Biochemist: The target is the putative damage-inducible protein DinB from Aquimarina.

Target sequence: MNIKDSIKKYDEVFEGEPWFGISMLKSLEHIPILFWDKKPNKVSHSISELVYHLIDWRGFVIEKLKGNKAFDIELNSEKDWRKDVSIQNEKEKKKILEELIETQNIICELLLAKPNSWLNEQVAGRQYRNEYMISGVIQHDIYHLGQINMVYSQLK

Starting antibody Fv, numbered sequentially along each chain: VH: QVQLVQSGAEVRKPGASVTVSCKTSGYTFNTGNIVWVRQAPGQGLEWMGVINSGDGETYFAQKFKGRVTLTRDTSTSTVFMELSSLRSDDTAIYYCARGVNVGGDTQGVGILQFWGQGTLVTVSS VL: DIVMTQSPLSLPVTPGEAASISCRSSQSLLNEDDDDNLDWYLQKPGQSPQLLIYLDEIRFTGVPHRFSGSGSGTEFTLKISRVEAEDVGVYYCMQSLEGPTFGQGTKVEIK

The two are predicted to dock like this:
Amino acid sequence: MNIKDSIKKYDEVFEGEPWFGISMLKSLEHIPILFWDKKPNKVSHSISELVYHLIDWRGFVIEKLKGNKAFDIELNSEKDWRKDVSIQNEKEKKKILEELIETQNIICELLLAKPNSWLNEQVAGRQYRNEYMISGVIQHDIYHLGQINMVYSQLK
Amino acid sequence: QVQLVQSGAEVRKPGASVTVSCKTSGYTFNTGNIVWVRQAPGQGLEWMGVINSGDGETYFAQKFKGRVTLTRDTSTSTVFMELSSLRSDDTAIYYCARGVNVGGDTQGVGILQFWGQGTLVTVSS
Amino acid sequence: DIVMTQSPLSLPVTPGEAASISCRSSQSLLNEDDDDNLDWYLQKPGQSPQLLIYLDEIRFTGVPHRFSGSGSGTEFTLKISRVEAEDVGVYYCMQSLEGPTFGQGTKVEIK
Repeated sequence: MNIKDSIKKYDEVFEGEPWFGISMLKSLEHIPILFWDKKPNKVSHSISELVYHLIDWRGFVIEKLKGNKAFDIELNSEKDWRKDVSIQNEKEKKKILEELIETQNIICELLLAKPNSWLNEQVAGRQYRNEYMISGVIQHDIYHLGQINMVYSQLK
Repeated sequence: QVQLVQSGAEVRKPGASVTVSCKTSGYTFNTGNIVWVRQAPGQGLEWMGVINSGDGETYFAQKFKGRVTLTRDTSTSTVFMELSSLRSDDTAIYYCARGVNVGGDTQGVGILQFWGQGTLVTVSS
Repeated sequence: DIVMTQSPLSLPVTPGEAASISCRSSQSLLNEDDDDNLDWYLQKPGQSPQLLIYLDEIRFTGVPHRFSGSGSGTEFTLKISRVEAEDVGVYYCMQSLEGPTFGQGTKVEIK
């Protein structure tokens, strides 16, 4: 899978017409704001928490695309899962969706500037290749999109 | 959010010079290119030149060599386009755009992802 | 200079119909990675141009799925599967393989 194909796949999942159904952005736009901060049980994440989590891990990918060896997100830390998130109205929902869209644009721009050979190089400061990370961020969107849709279904 | 904000409309007489500014925000200034494209009234788009924001290297369309100067001010994240020896057929809307080169290509302007609002320059006697 | 030729130059459409715009280059636009350096821009009335499609077939962020690009080498097509009123404007192809050149533009308007 080359750079061009990676960008195409990422776009399809994010705002296109993926094979599995509804894209990330369309799903989030469809879910009424009043469900965004609610949790279906004590151990689940809210939609708001999931959206911030997606943004933050997209931020990790952006830093690695820029070659930042030292940047890391410690698993289960506040950088992995922000505490006390709240998205209370349509204006705030629109603002956070614009932030998510901005991460998509930045990732695709940084990928576009890479030669195909870069995919076989190691991620800055990691023991795996860039192809693994880029495939992983696409998979991460799909994984959490499934959770977002399940959370919404459980809340009504 | 990436924004390119251009200076206001200008009126000049033939033989004069004009400078249009392009102030950028929402990204690291020293990345990518700033590309200048013009559009005469009722006409299509015409590339004029490019400045690399990082190293300041410039390339110009042959038609504009010797008449166009591109400069940058990294402290204000601004690019300036000066067009000299103006003629009436230089009347056009002048756009700046941010270009991102593909796969390490250093000679092209790249993909013009974000555009300024345009600056009308009118050259008349 | 690479010459870019668009057809048609004027394209009246009814909302909900498909539209197709051709772009032909005087030489191949393939780069060393076998990517076509052909981009599509839309200029809506009174606005700056905006990127729709780059590298022949990749939609820019925010561009609706009804827009698609295809082709290779010297012949390229932009398709709009179901034209909406907001799609009115002038469409330009551009090559970025070398000093860029634009097609003449295709004006899409509601009839």

Structural biologist: All structures and outcomes here are computed predictions, with no experimental confirmation.

Biochemist: What does light-chain Phe60→Tyr do?

Structural biologist: Phe60, in CDR-L2, has no lasting contact with the target. The replacement is predicted to impair binding, so the baseline stays. Tyrosine finds no steady partner either, and the contacts leave the loss unexplained.

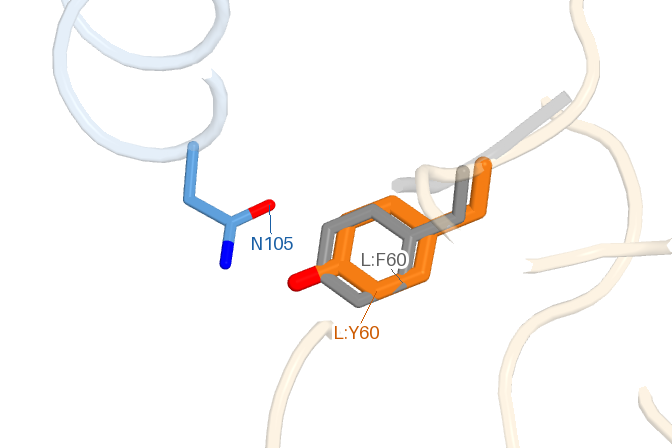
Light-chain Phe60→Tyr near target Asn105, with the old side chain gray, the new one orange and the target blue. Only one of the repeated predictions is pictured each time, with dashes for its possible hydrogen bonds; the description keeps to bonds found in a majority of the models.

Biochemist: And heavy-chain Asn101→Val?

Structural biologist: This CDR-H3 asparagine only grazes target Leu112 and Ala113. The mutant is a predicted gain and becomes the baseline. Valine is just as peripheral, but heavy-chain Val100 now packs against target Leu112, and light-chain Asp33 rests on target Asn116 and hydrogen-bonds to its backbone. The branched side chain may help indirectly by shaping the loop.

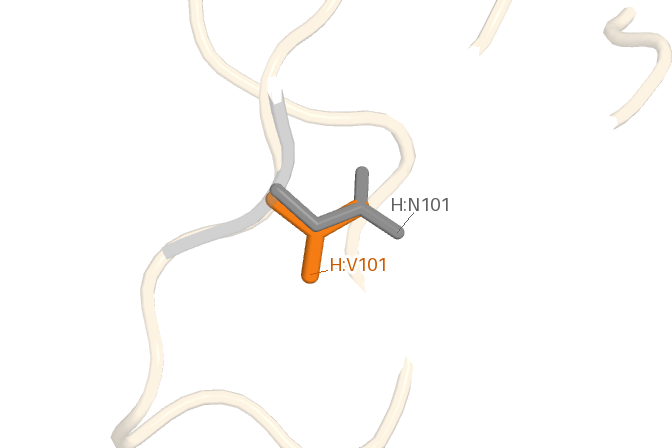
Heavy-chain Asn101→Val, with no target residue close enough to show.

Biochemist: What about light-chain Ile58→Val?

Structural biologist: Ile58, in CDR-L2, lies against target Lys4, Ile7 and Lys8, on a helix. The shorter side chain is predicted to improve binding and is kept. It holds both lysines but loses Ile7, and the backbone hydrogen bond from light-chain Leu55 to target Lys4 goes too. Valine may fit more easily, though the contacts alone don't account for the gain.

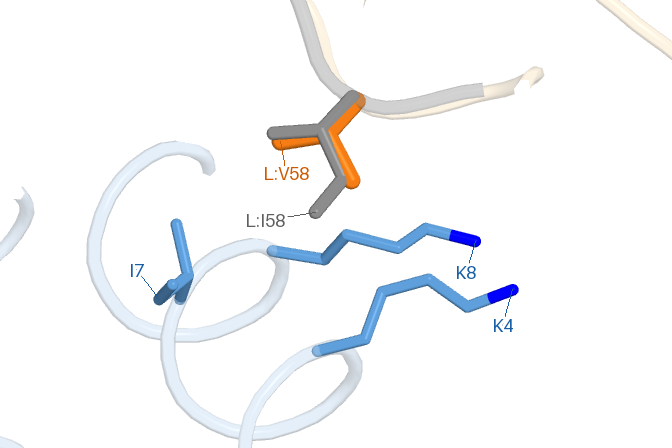
Light-chain Ile58→Val with target Lys4, Ile7 and Lys8.

Biochemist: How does light-chain Leu97→Ile fare?

Structural biologist: Leu97 sits in CDR-L3 without steadily touching the target. Predicted binding is about the same, and leucine stays. Isoleucine doesn't engage the target either, which probably explains the indifference.

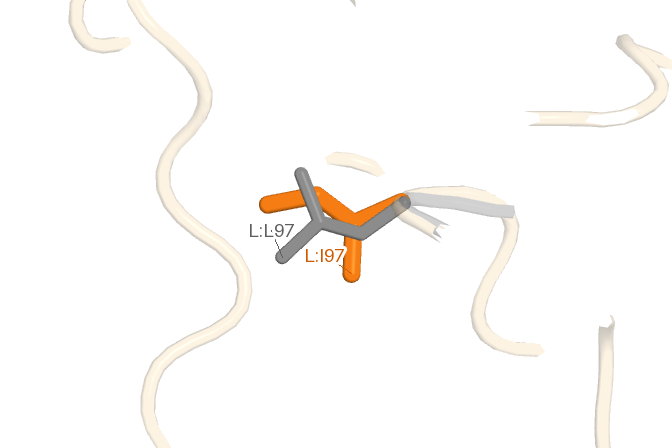
Light-chain Leu97→Ile, with no target residue within drawing range.

Biochemist: Suppose we combine heavy-chain Val102→Ile + light-chain Thr61→Ser?

Structural biologist: Val102, in CDR-H3, leans on target Leu112, while Thr61, in CDR-L2, packs against and hydrogen-bonds to target Asn105. The prediction hardly moves, so neither is adopted. Isoleucine still meets Leu112, and serine's hydroxyl keeps the hydrogen bond, though the packing on Asn105 goes, as does heavy-chain Val100's on Leu112. These conservative replacements seem to preserve enough.

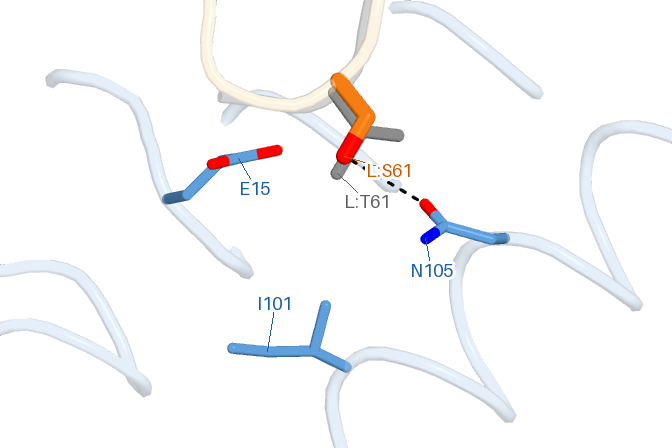
Light-chain Thr61→Ser with target Glu15, Ile101 and Asn105.

Biochemist: What happens with heavy-chain Gly26→Lys?

Structural biologist: Gly26, in CDR-H1, just brushes target Glu102. There is no appreciable predicted change, and the baseline stands. Lysine could pair with a glutamate, but it forms no stable contact here.

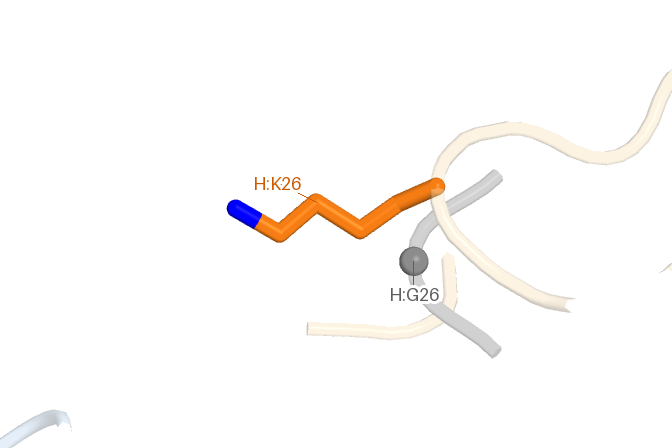
Heavy-chain Gly26→Lys, with no target residue near enough to appear.

Biochemist: And heavy-chain Val100→Met + Gly103→Leu?

Structural biologist: Both are in CDR-H3. Val100 covers target Glu109 and Leu112, and Gly103 makes a backbone-to-backbone hydrogen bond with Leu112. Together they give a predicted loss and are dropped. Those contacts survive, and both the new leucine and light-chain Asp33 reach target Pro115. However, heavy-chain Ile111 leaves target Leu112, and light-chain Thr61 stops packing on target Asn105. The added bulk may displace neighbors, but neither replacement can be singled out.

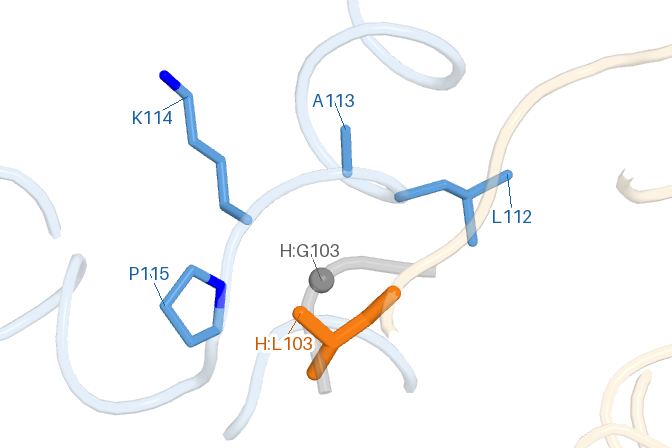
Heavy-chain Gly103→Leu with target Leu112, Ala113, Lys114 and Pro115.

Biochemist: What of heavy-chain Thr28→Ile + light-chain Asp35→Tyr?

Structural biologist: Thr28, in CDR-H1, has no regular target partner, and Asp35, in CDR-L1, rests against target Lys4. This pair is predicted to improve binding, and both carry forward. Tyr35 packs on target Asn2 and Lys4, and hydrogen-bonds to Asn116 and the backbone of Ile3 and Lys4. Its long ring and hydroxyl seem suited to bridging these segments. Ile28 makes no steady contact, but neighboring heavy-chain Tyr27 now meets target Ile106, so either replacement could contribute.

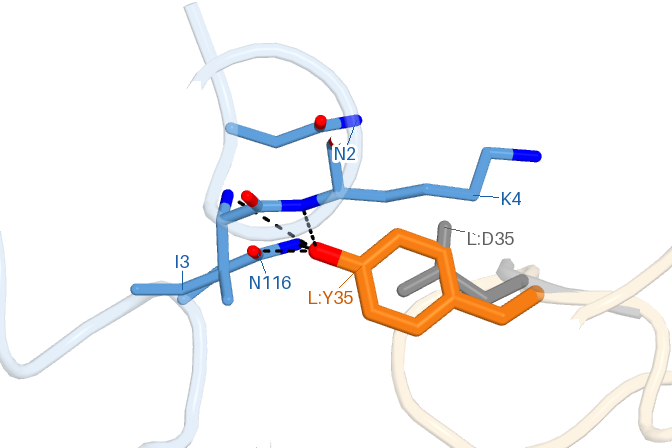
Light-chain Asp35→Tyr with target Asn2, Ile3, Lys4 and Asn116.

Biochemist: What does heavy-chain Gly103→Val do by itself?

Structural biologist: The glycine still has its backbone bond to target Leu112. Valine brings a predicted loss and is not retained. It keeps that bond and packs on target Lys114 and Pro115, but heavy-chain Val102 comes off target Leu112. Light-chain Asp33 also loses its bond to the target's Asn116 backbone, and light-chain Tyr35 leaves target Asn2. As with leucine, a branched hydrophobic side chain may unsettle the surroundings.

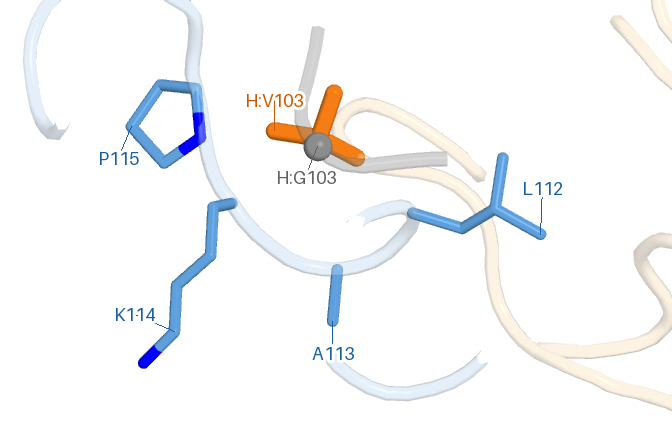
Heavy-chain Gly103→Val beside target Leu112 through Pro115.

Biochemist: How about heavy-chain Gly103→Asn + heavy-chain Gln113→Phe + light-chain Glu57→Ser?

Structural biologist: Besides that glycine's backbone bond, we have CDR-H3 Gln113 skimming target Glu109 and Leu112, and CDR-L2 Glu57 packing and forming salt bridges with target Lys4 and Lys8. The combination is a predicted gain and becomes the baseline.

Asn103 keeps the bond and lies along target Ala113, Lys114 and Pro115, where the helix gives way to a loop. Phe113 packs on target Glu109 and Leu112, Ser57 hydrogen-bonds to both lysines, and heavy-chain Tyr27 reaches target Asn105. Meanwhile, heavy-chain Val102 and Ile111 stop packing on Leu112, and light-chain Asp33 loses its bond to target Asn116. The aromatic ring may take over covering Leu112, and a polar side chain may suit position 103, but the credit can't be divided.

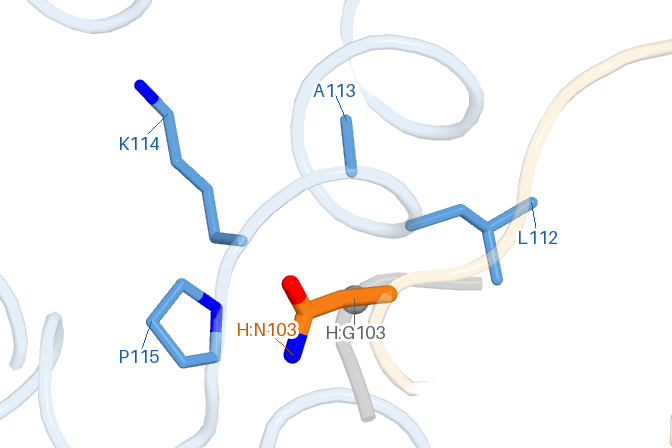
Heavy-chain Gly103→Asn with target Leu112, Ala113, Lys114 and Pro115.

Biochemist: And light-chain Asp33→Glu + Ser57→Lys?

Structural biologist: Asp33, in CDR-L1, now only grazes target Pro115 and Asn116, while Ser57 bonds to target Lys4 and Lys8. The mutant is predicted to impair binding and is set aside. Glu33 packs on Pro115 and hydrogen-bonds to Asn116, and heavy-chain Asn103 gains a bond to the target's Ala113 backbone. But Lys57 puts positive charge beside target Lys4. Light-chain Tyr35 loses its bond to that residue's backbone, and heavy-chain Tyr27 and Phe113 leave target Asn105 and Leu112, respectively. Repulsion is a plausible cause, though it isn't isolated.

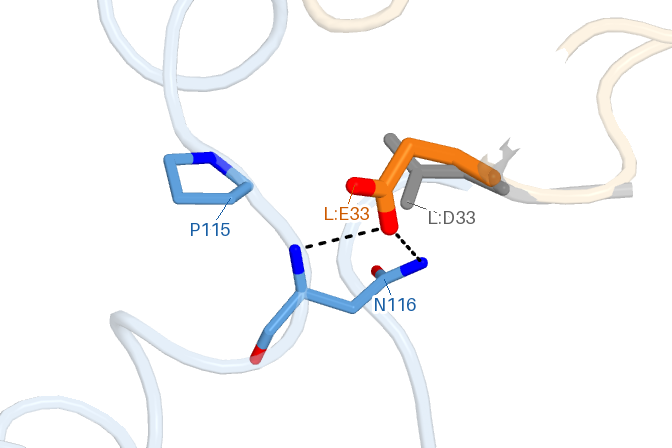
Light-chain Asp33→Glu with target Pro115 and Asn116.

Biochemist: What comes of heavy-chain Phe29→Thr?

Structural biologist: This CDR-H1 ring lies against target Ile106, Glu109 and Leu110. Replacing it gives a predicted gain, and threonine is kept. It has no steady target contact, so the contacts don't explain the benefit. Perhaps the ring's packing comes at a cost to the loop's fit.

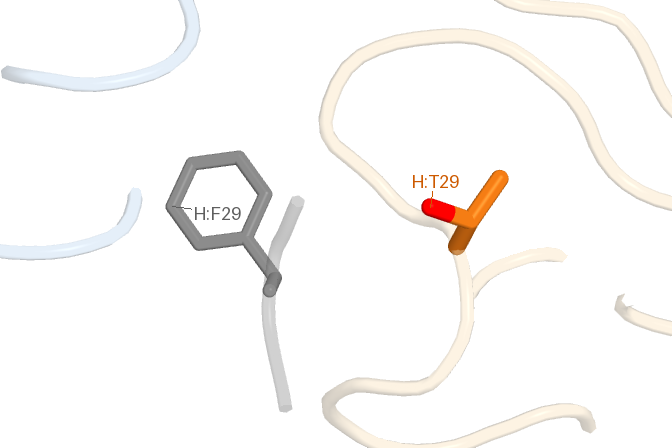
Heavy-chain Phe29→Thr, with the old binder overlaid on the new pose and no target residue close enough to show.

Biochemist: What if we make light-chain Ser57→Gly?

Structural biologist: Serine hydrogen-bonds to target Lys4 and Lys8. Binding is predicted to be essentially unchanged, and serine remains. Glycine scarcely reaches either lysine, suggesting that those bonds add little, perhaps because water competes for them.

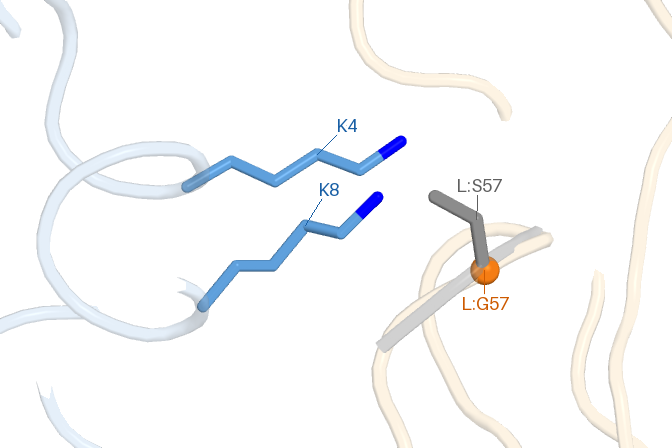
Light-chain Ser57→Gly with target Lys4 and Lys8.

Biochemist: And heavy-chain Val102→Leu?

Structural biologist: Val102 now makes only glancing contact with target Leu112. The predicted effect is neutral, so valine stays. Leucine is equally marginal, and its extra length apparently finds nothing to fill.

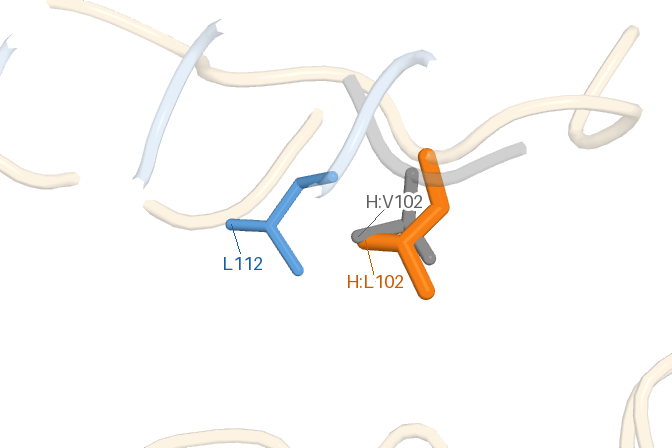
Heavy-chain Val102→Leu near target Leu112.

Biochemist: How does light-chain Thr61→His compare?

Structural biologist: Threonine packs against and hydrogen-bonds to target Asn105. The mutant comes out level in predicted binding, leaving the baseline in place. Histidine instead bonds to target Glu15 and packs on Glu15 and Ile101, while heavy-chain Phe113 picks up target Cys108. This looks like an even exchange of partners.

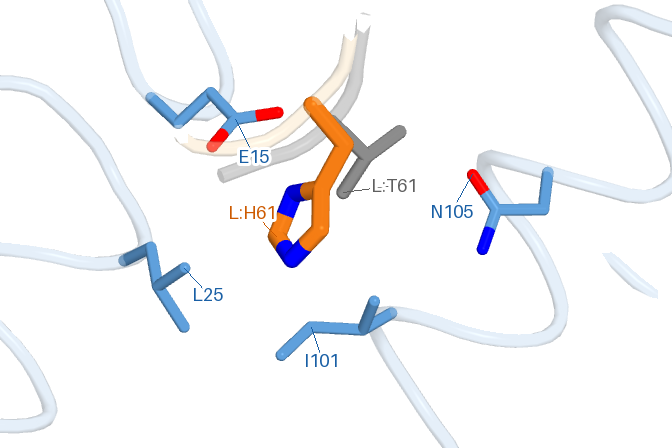
Light-chain Thr61→His with target Glu15, Leu25, Ile101 and Asn105.

Biochemist: Which design is best overall?

Structural biologist: The one carrying heavy-chain Thr28→Ile + Phe29→Thr + Asn101→Val + Gly103→Asn + Gln113→Phe and light-chain Asp35→Tyr + Glu57→Ser + Ile58→Val. It shows a large predicted gain over the start, with a confidently modelled interface.

Its sequence is: VH: QVQLVQSGAEVRKPGASVTVSCKTSGYITNTGNIVWVRQAPGQGLEWMGVINSGDGETYFAQKFKGRVTLTRDTSTSTVFMELSSLRSDDTAIYYCARGVVVNGDTQGVGILFFWGQGTLVTVSS VL: DIVMTQSPLSLPVTPGEAASISCRSSQSLLNEDDYDNLDWYLQKPGQSPQLLIYLDSVRFTGVPHRFSGSGSGTEFTLKISRVEAEDVGVYYCMQSLEGPTFGQGTKVEIK

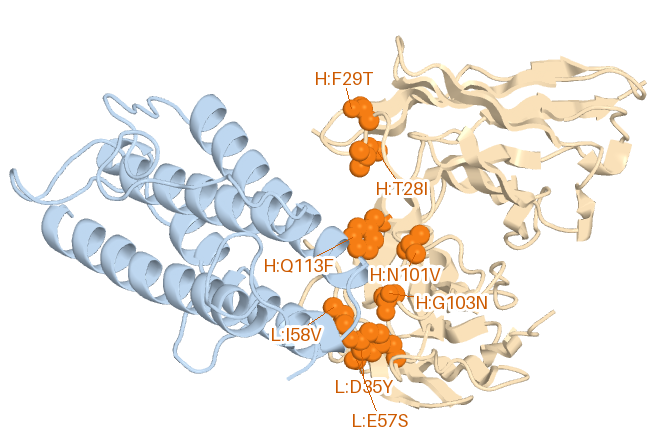
The final complex, with the target pale blue, the binder pale orange and side chains that differ from the start as orange spheres.

Biochemist: So what does this target want from a binder?

Structural biologist: The predictions favor hydrophobic cover for target Leu112 and the stem of Glu109, here from heavy-chain Val100 and Phe113, with light-chain Tyr54 also on Leu112. Heavy-chain Arg98 supplies a positive partner for Glu109, and heavy-chain Tyr27 lies along the same helix. Heavy-chain position 103 bonds to Leu112 through its backbone and accommodates glycine or asparagine.

Around target Lys4 and Lys8, they favor a compact valine at light-chain 58 and accept a small neutral residue at 57. Tyrosine at light-chain 35, which arrives with another replacement, links the target's N-terminal end to Asn116. Light-chain 61 tolerates several hydrogen-bonding side chains.

They argue against phenylalanine at heavy-chain 29, tyrosine at light-chain 60 and valine at heavy-chain 103. Less certainly, avoid leucine at 103 and positive charge at light-chain 57. Judge the whole interface, because a new contact can cost others nearby, and losing one can accompany a predicted gain.